# Side-chain swaps in a minibinder against a CheW-like domain-containing protein

The binder covers a largely hydrophobic surface on its target, a CheW-like domain-containing protein. A loop rich in proline and valine lies beside strands that expose valine, isoleucine and alanine, with polar side chains around them offering hydrogen bonds.

Target sequence: MEVVTFNLGEEEFCLEISHVREIKEMMPITRVPNVPDFIAGVINLRGQITALINLKRKLGLEDEIPLEKKKIIIAEVKDEVVGLIVDSVSDVLTLSEEEIEQTPKTLSSRVDTKFIKGIAKIDDGERLIIILDLNKLFEEDEWAI

Starting minibinder, 63 residues: QYYNFTEKEMREFYRDLLKNFPEILKNKTEDQVVEFLRSLNGRDAGIRGFVAAVKEFIYQLRQ

Computed backbone of the complex, before any changes:
């Protein structure tokens, strides 16, 4: 499984590279009034209006990093293109099945385990990467997508 | 949660859109954008639905 890794606070997450179209620097955001707080707004992606999701906010994590210092992962979710704001982007990695474990019932992370596909343990267990389930994260909740 | 745009918010949104999306708004007036946003009020505030509605508005004239 090839993944793109990124950080939300002190924790490292990843997405399957098949969902990731590109990674962009922060760009001007058009705010949309009266939407849920995890909706940062919309951006002009090469003439296409594209929703921009504050992923840290969507996951219920505290956000202390200034927006202008963050990155945007352009992702495809259920045949739609969305932008995901993350704190930083780290690596492109290949994960073997041996490195991937099922999510335990509880984690030290505050992320709800229903949004987690699994946990990757690499570098002899020194590096723990949370594998997000984008489809679950944006499943049929009118507030998600 | 439902859209509840005020007229002030509608006009601010038009100006922000014009700033960031000038080519797609070149054929729309401020009043047309305000009426579009007013038509969303009372609907569920879903971003997928919002983006779809904006795309339809831009490519369709339903006046």
């Amino acid at each position: 499984m090839e993944v793109v890794t990124f950080n939300l606070g002190e924790e490292e997450f990843c997405l399957e590279i098949s969902h990731v179209r590109e990674i962009k620097e922060m760009m001007p955001i058009t705010r949309v009034p009266n939407v849920p707080d995890f909706i940062a707004g919309v951006i002009n992606l090469r003439g296409q209006i594209t929703a921009l999701i504050n992923l840290k906010r969507k996951l219920g994590l505290e956000d202390e990093i200034p927006l202008e210092k963050k990155k945007i992962i352009i992702a495809e979710v259920k045949d739609e293109v969305v932008g995901l704001i993350v704190d930083s982007v780290s690596d492109v990695l290949t994960l073997s099945e041996e490195e991937i474990e099922q999510t335990p019932k509880t984690l030290s992370s505050r992320v709800d385990t229903k949004f987690i596909k699994g946990i990757a343990k690499i570098d002899d267990g020194e590096r723990l990467i949370i594998i997000l389930d984008l489809n679950k994260l944006f499943e049929e909740d009118e507030w998600a997508i | 949660q439902y859209y509840n745009f005020t007229e002030k918010e509608m006009r601010e949104f038009y100006r922000d859109l014009l700033k960031n999306f000038p080519e797609i708004l070149k054929n729309k007036t401020e009043d047309q954008v305000v009426e579009f946003l007013r038509s969303l009020n009372g609907r569920d505030a879903g971003i997928r639905g919002f983006v779809a509605a904006v795309k339809e508005f831009i490519y369709q004239l339903r006046q």

At the start, the binder's N-terminal loop and helix 1 follow the target loop from T30 to N34. Binder F21, in the loop after helix 1, rests on target V42, I43, N44 and I49, while helix 4 crosses the strands and reaches target E80.

All structures and changes in binding described here are computed predictions, not measurements. Each round alters the best design so far, and its swaps carry forward only if they improve on it.

## Round 1: N4Y

N4Y, placed in the starting design, seems inconsequential for predicted binding. This residue in the binder's N-terminal loop hydrogen-bonds to target N34 through its backbone, which tyrosine does just as asparagine did. The pose shifts and contacts appear elsewhere, including a hydrogen bond from binder E9 to target N34, but they bring no clear benefit. N4 stays.

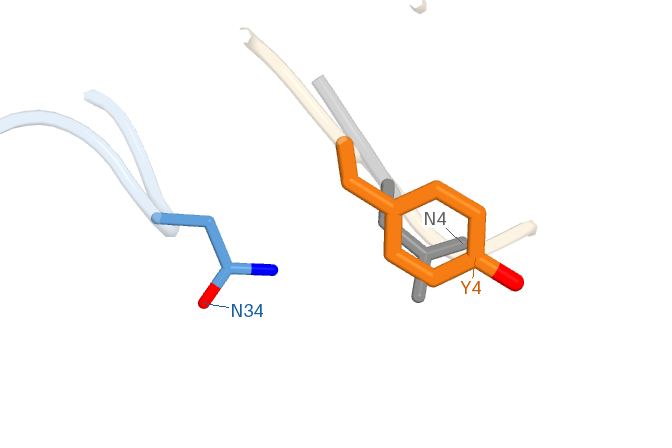
N4Y beside target N34, with the old side chain in gray, the new one in orange and the target in blue. Each close-up shows one of several predicted models, with close polar atoms joined by dashes; some don't hold up in repeat predictions, and the text doesn't count them.

## Round 2: L17P

Compared with the starting design, the binder carrying L17P shows a loss of predicted affinity. L17 leans on target T30 from helix 1, whereas the proline variant cannot be placed reliably. Proline lacks the backbone amide hydrogen that a helix needs, so it probably disturbs the helix itself. The swap is dropped.

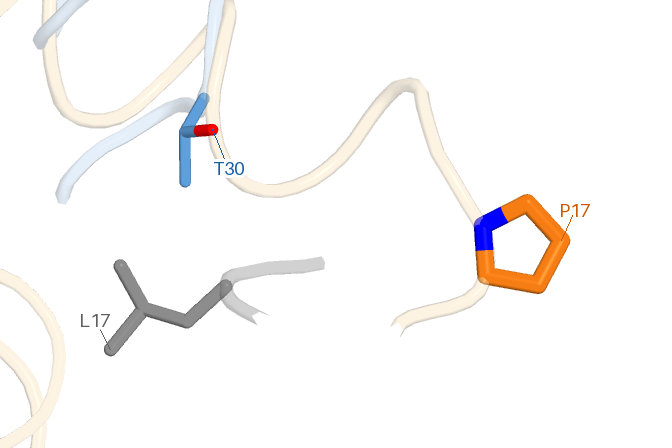
L17P near target T30, with the variant laid onto the earlier design's pose.

## Round 3: F13L

Modeling suggests that, with F13L, the binder gains a great deal of affinity. In helix 1, phenylalanine lies against target T30 and V32, while leucine only grazes T30, R31 and P33. These lighter contacts do not explain the gain, though the smaller side chain may let the rest of the binder settle more comfortably. This variant becomes the best design so far.

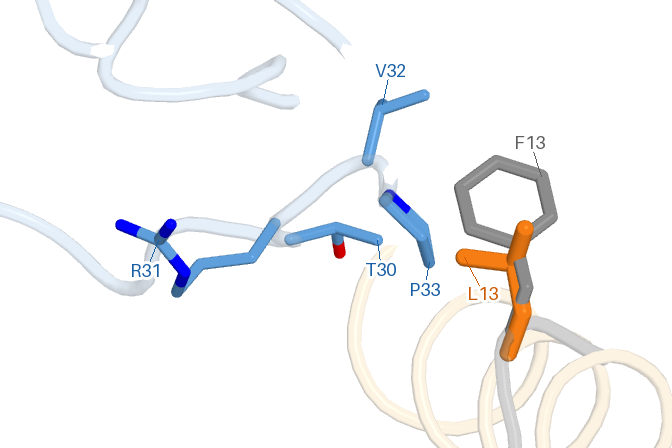
F13L beside target T30, R31, V32 and P33.

## Round 4: I47Y

With I47Y, the predicted interaction is severely undermined. From helix 4, isoleucine fits among target V32, I39, V42 and A51. Tyrosine instead meets target I53, V82, F138 and W143. The long ring with its polar tip may not fit the original aliphatic patch, and its new partners apparently do not compensate. I47 is retained.

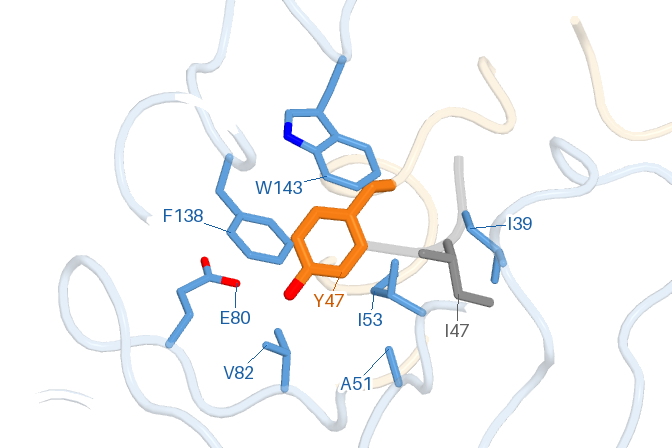
I47Y among target I39, A51, I53, V82, F138 and W143, with the old binder laid onto the new pose.

## Round 5: N4H and F21H

Placed in the best design so far, N4H and F21H seem highly unfavorable to predicted binding. Beforehand, the binder's N4 backbone bonds to target N34, and F21 covers target V42, I43, N44 and I49. Afterward, no dependable bound arrangement emerges. A polar imidazole on that mostly hydrophobic patch is a plausible cause, but the pair does not isolate it. Neither swap is kept.

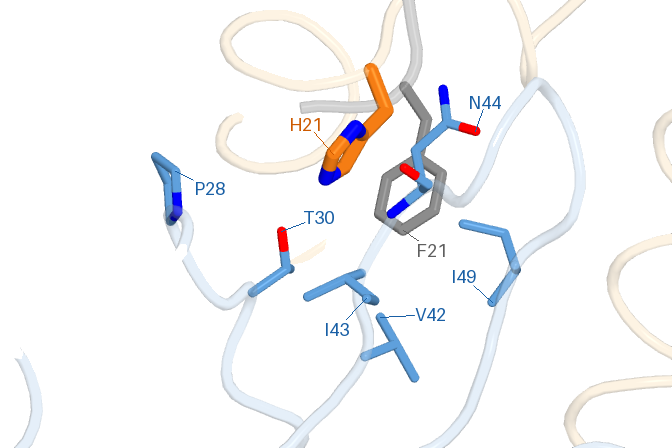
F21H with target P28, T30, V42, I43, N44 and I49.

## Round 6: F21A

Against the best design so far, the binder carrying F21A shows a large loss of predicted affinity. A methyl group cannot span target V42, I43, N44 and I49 as the phenyl ring does, and the binder's placement becomes uncertain. This single swap suggests that the ring anchors the interface, and F21 remains.

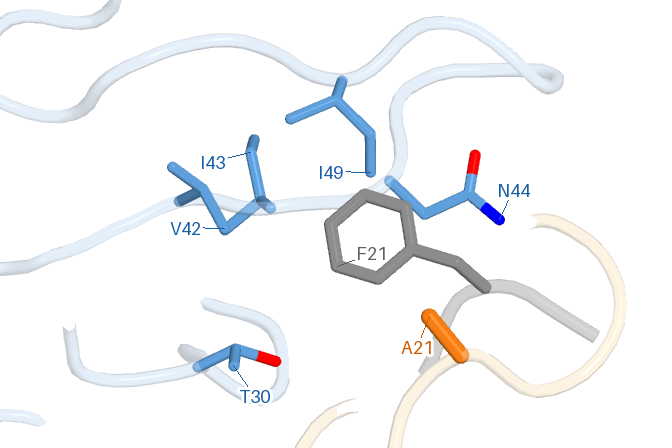
F21A facing target T30, V42, I43, N44 and I49.

## Round 7: V51Y

Modeling suggests that the binder loses much of its affinity upon V51Y. The compact valine in helix 4 touches target I49, and with tyrosine the complex has no well-defined arrangement. There is probably too little room for a large ring between the helix and the target strands. The swap is set aside.

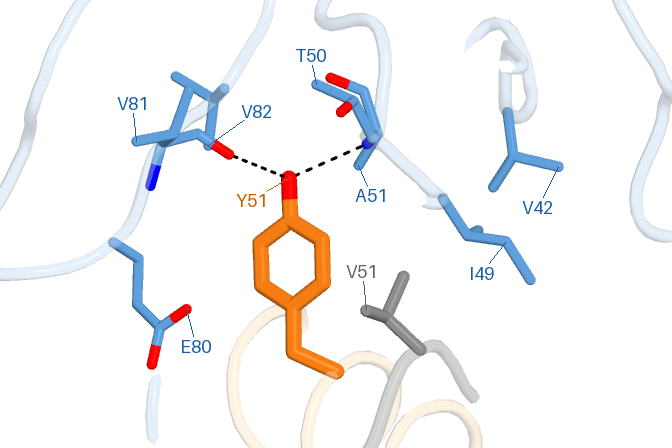
V51Y near target V42, I49, T50, A51, E80 and V82.

## Round 8: Y2R and D44E

Under Y2R and D44E, the predicted interaction is essentially undisturbed. Both sit in binder loops: position 2 only brushes target N34 with either side chain, and neither acid at position 44 has a lasting partner on the target. Nearby, binder Q1 gains contact with target N34 as binder Y3 leaves target V35. Both swapped positions look peripheral, and the pair is not carried forward.

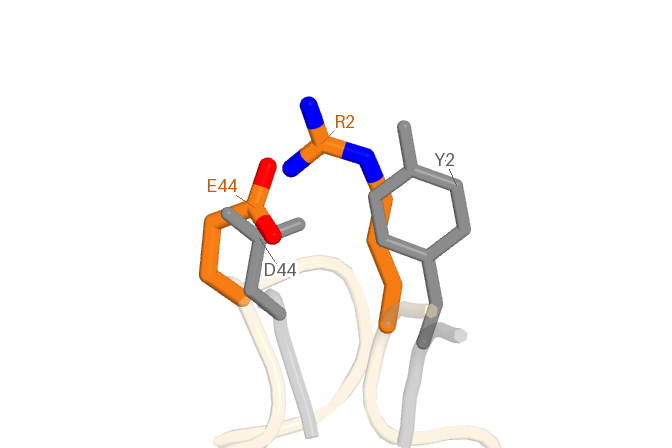
Y2R and D44E, with no target residue close enough to be drawn.

## Round 9: I24Q and I58Q

It seems that I24Q and I58Q, added to the best design so far, are favorable to predicted binding. In helix 2, I24 hardly reaches target G47, whereas Q24 lies against it and hydrogen-bonds to its backbone and to target N44. In helix 4, I58 has no consistent contact, whereas Q58 rests on target Q48 and I49, bonding to Q48 and the I49 backbone.

Glutamine's amide appears to suit this polar rim, where isoleucine's side chain cannot form hydrogen bonds, though the credit cannot be divided between the swaps. Elsewhere, binder Q1 bonds to the backbone of target N34 as binder N4 loses its bond to that residue. Both swaps are kept.

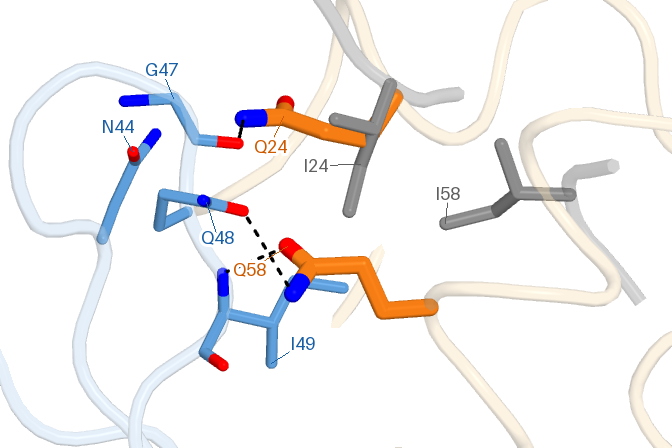
I24Q and I58Q with target N44, G47, Q48 and I49.

## Round 10: F21V

Relative to the best design so far, the binder carrying F21V shows a steep loss of computed affinity. Valine still touches target N44 and I49 but no longer reaches V42 and I43. Other contacts rearrange without making up the loss. Hydrophobic character alone seems insufficient without the ring's breadth, so F21 stays.

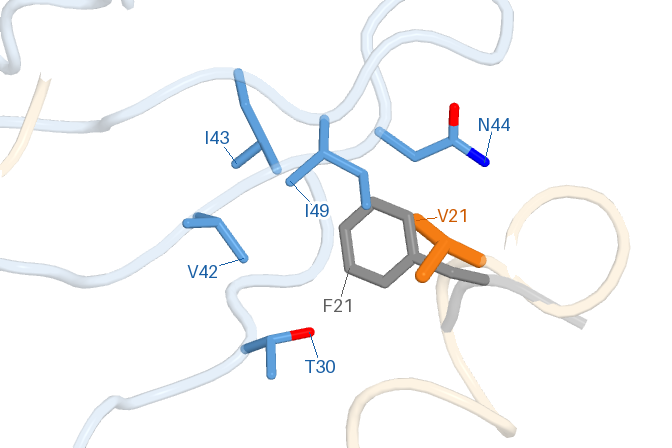
F21V beside target T30, V42, I43, N44 and I49.

## Round 11: F50W and V51S

Modeling suggests that, upon F50W and V51S in helix 4, the binder loses affinity. Tryptophan keeps phenylalanine's contacts with target V32, I39, G41, V42 and A51 and adds a hydrogen bond to the G41 backbone. Serine trades valine's packing against target E80 and F138 for a hydrogen bond to E80, and binder K55 loses its salt bridge to that glutamate.

The new bonds may not repay the lost packing and charge pairing, but either swap could be responsible. Both are discarded.

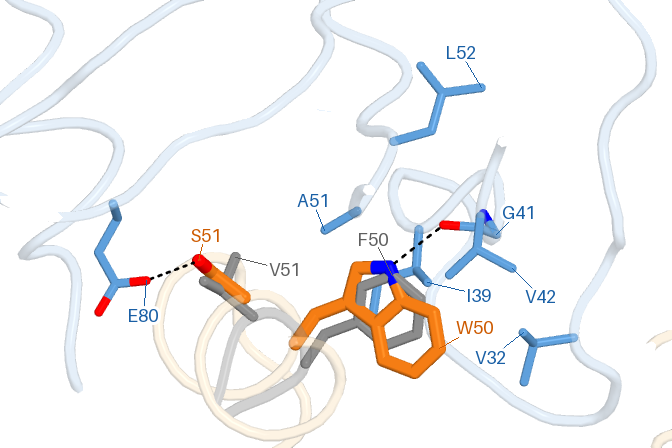
F50W and V51S among target V32, I39, G41, V42, A51 and E80.

## Round 12: Y2F

Y2F leaves the modelled interaction about as it was. Tyrosine in this N-terminal loop position skims target N34, and phenylalanine makes no persistent contact. The hydroxyl seems to contribute little, and the design keeps Y2.

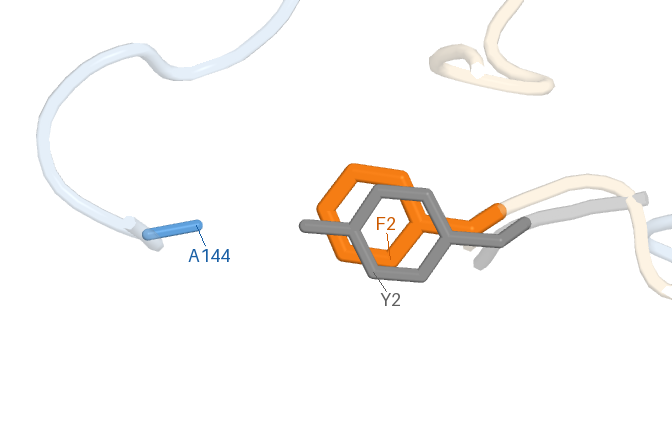
Y2F with target A144.

## Round 13: Y3F

Y3F, placed in the best design so far, seems favorable to predicted binding. Either ring lies against target V35 from the N-terminal loop, and removing the hydroxyl may suit that nonpolar neighbor. Binder N4 also regains its backbone bond to target N34 and binder L13 meets target V32, although binder V54 leaves target V42. The benefit could therefore be partly indirect. Y3F is carried forward.

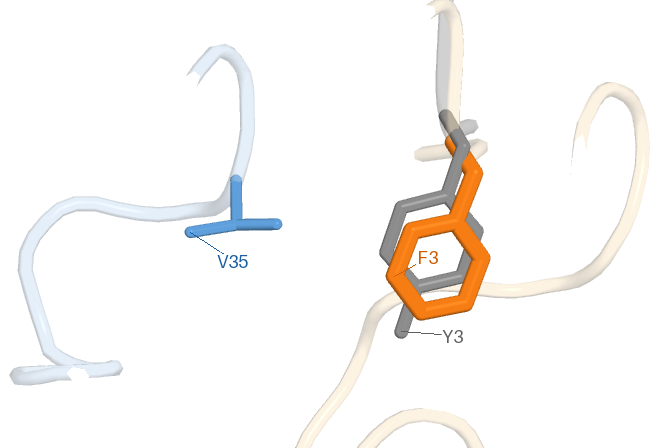
Y3F against target V35.

## Round 14: Q1W and F21I

In comparison to the best design so far, the binder carrying Q1W and F21I shows a loss of predicted affinity. At the N-terminus, tryptophan keeps glutamine's contacts with target V35 and P36, and also touches N34 and bonds to its backbone. Isoleucine at position 21 holds target N44 and I49 but gives up V42 and I43, and binder Q58 loses its bond to target Q48. The resemblance to F21V points toward position 21 without proving it responsible. Neither swap is adopted.

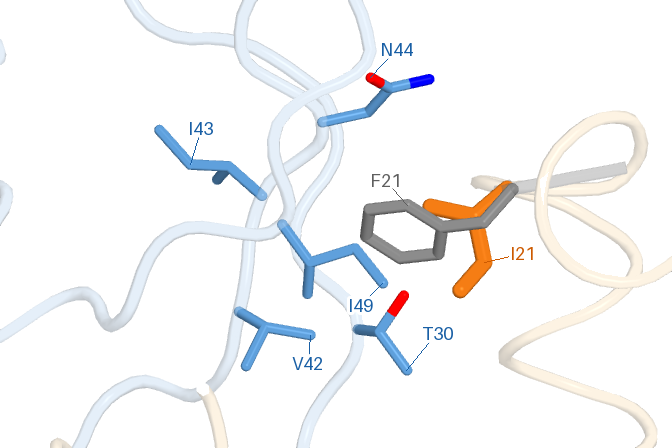
F21I near target T30, V42, I43, N44 and I49.

## Round 15: F5K and F50V

Modeling suggests that affinity falls sharply upon F5K and F50V. The binder's loop residue F5 covers target V32 and P33, and F50 in helix 4 spans target V32, I39, G41, V42 and A51. With one ring replaced by a charged chain and the other by a small branched one, the binder has no reliable placement. Lost hydrophobic cover around target V32 is a likely reason, with each swap's share unknown. Both phenylalanines stay.

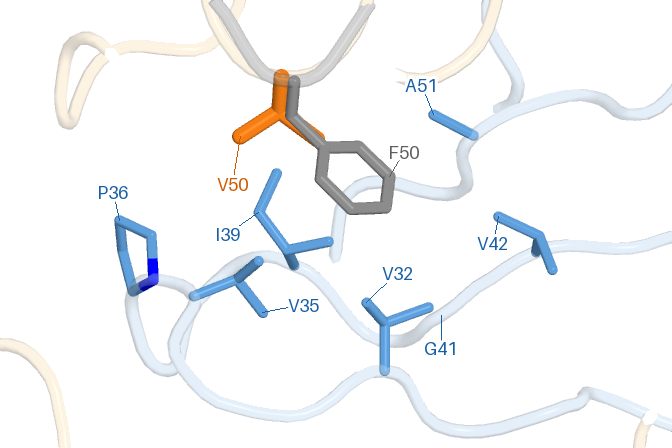
F50V among target V32, V35, P36, I39, G41, V42 and A51.

## Round 16: F50I and R62N

With F50I and R62N in helix 4, the predicted strength of the interaction is largely undisturbed. Isoleucine keeps only target I39 and A51 from the ring's wider footprint, and asparagine loses arginine's hydrogen bond to target Q48. Binder Q58 also loses contacts, while binder R48 gains one with target E142. The thinner interface does not explain the even result, which suggests that position 50 can tolerate a sizable aliphatic residue. The pair is not kept.

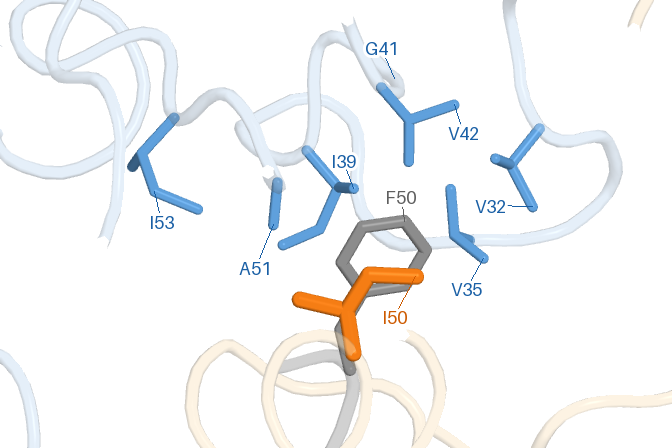
F50I with target V32, V35, I39, G41, V42, A51 and I53.

## Round 17: L17M

It seems that L17M is inconsequential for predicted binding. Leucine sits against target T30, while methionine lightly touches T30 and I49. Unlike proline, methionine is at home in a helix, which probably lets it stand in for leucine in helix 1. L17 is retained.

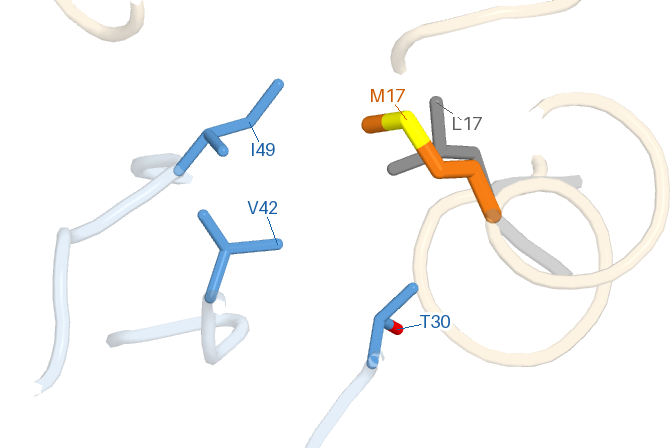
L17M beside target T30, V42 and I49.

## The design with Y3F, F13L, I24Q and I58Q

The best design overall carries these four swaps and is predicted to bind far better than the start, with a confidently modelled interface.

Final sequence: QYFNFTEKEMRELYRDLLKNFPEQLKNKTEDQVVEFLRSLNGRDAGIRGFVAAVKEFQYQLRQ

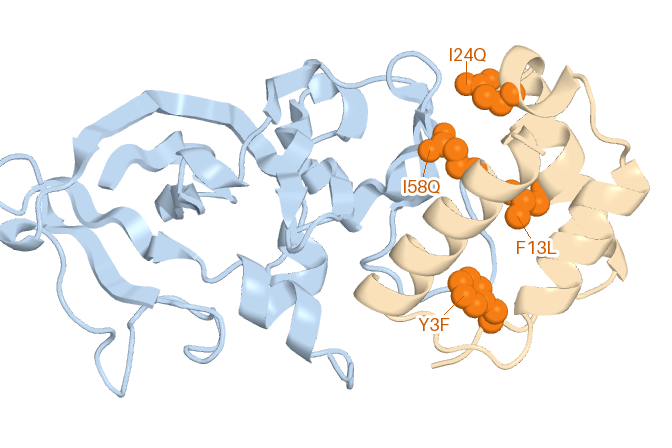
The whole final complex, with the target in pale blue, the binder in pale orange and the side chains that differ from the start as orange spheres.

## What this target wants from a binder

The predictions favor a well-fitted hydrophobic center. The clearest preference is for phenylalanine at binder position 21, over target V42, I43, N44 and I49, since every variant replacing it fares worse. In helix 4, they favor isoleucine at 47 and valine at 51, although the modelled partners of both shift between designs. Position 50 suits phenylalanine, and isoleucine is tolerated alongside R62N.

Along the target loop, the predictions strongly favor leucine over phenylalanine at binder position 13. They also favor phenylalanine over tyrosine at 3 and accept leucine or methionine at 17. Binder F5 is worth preserving, though it is never changed alone. At the polar rim formed by target N44, G47 and Q48, they favor the pair of glutamines at binder positions 24 and 58. Binder positions 2 and 44 appear permissive for the swaps tried.

The predictions argue against proline at binder position 17, tyrosine at 47 or 51, and smaller side chains at 21. They also caution against judging a swap by added contacts alone, since new hydrogen bonds accompany a gain at the rim but a loss in variants that also give up central hydrophobic packing.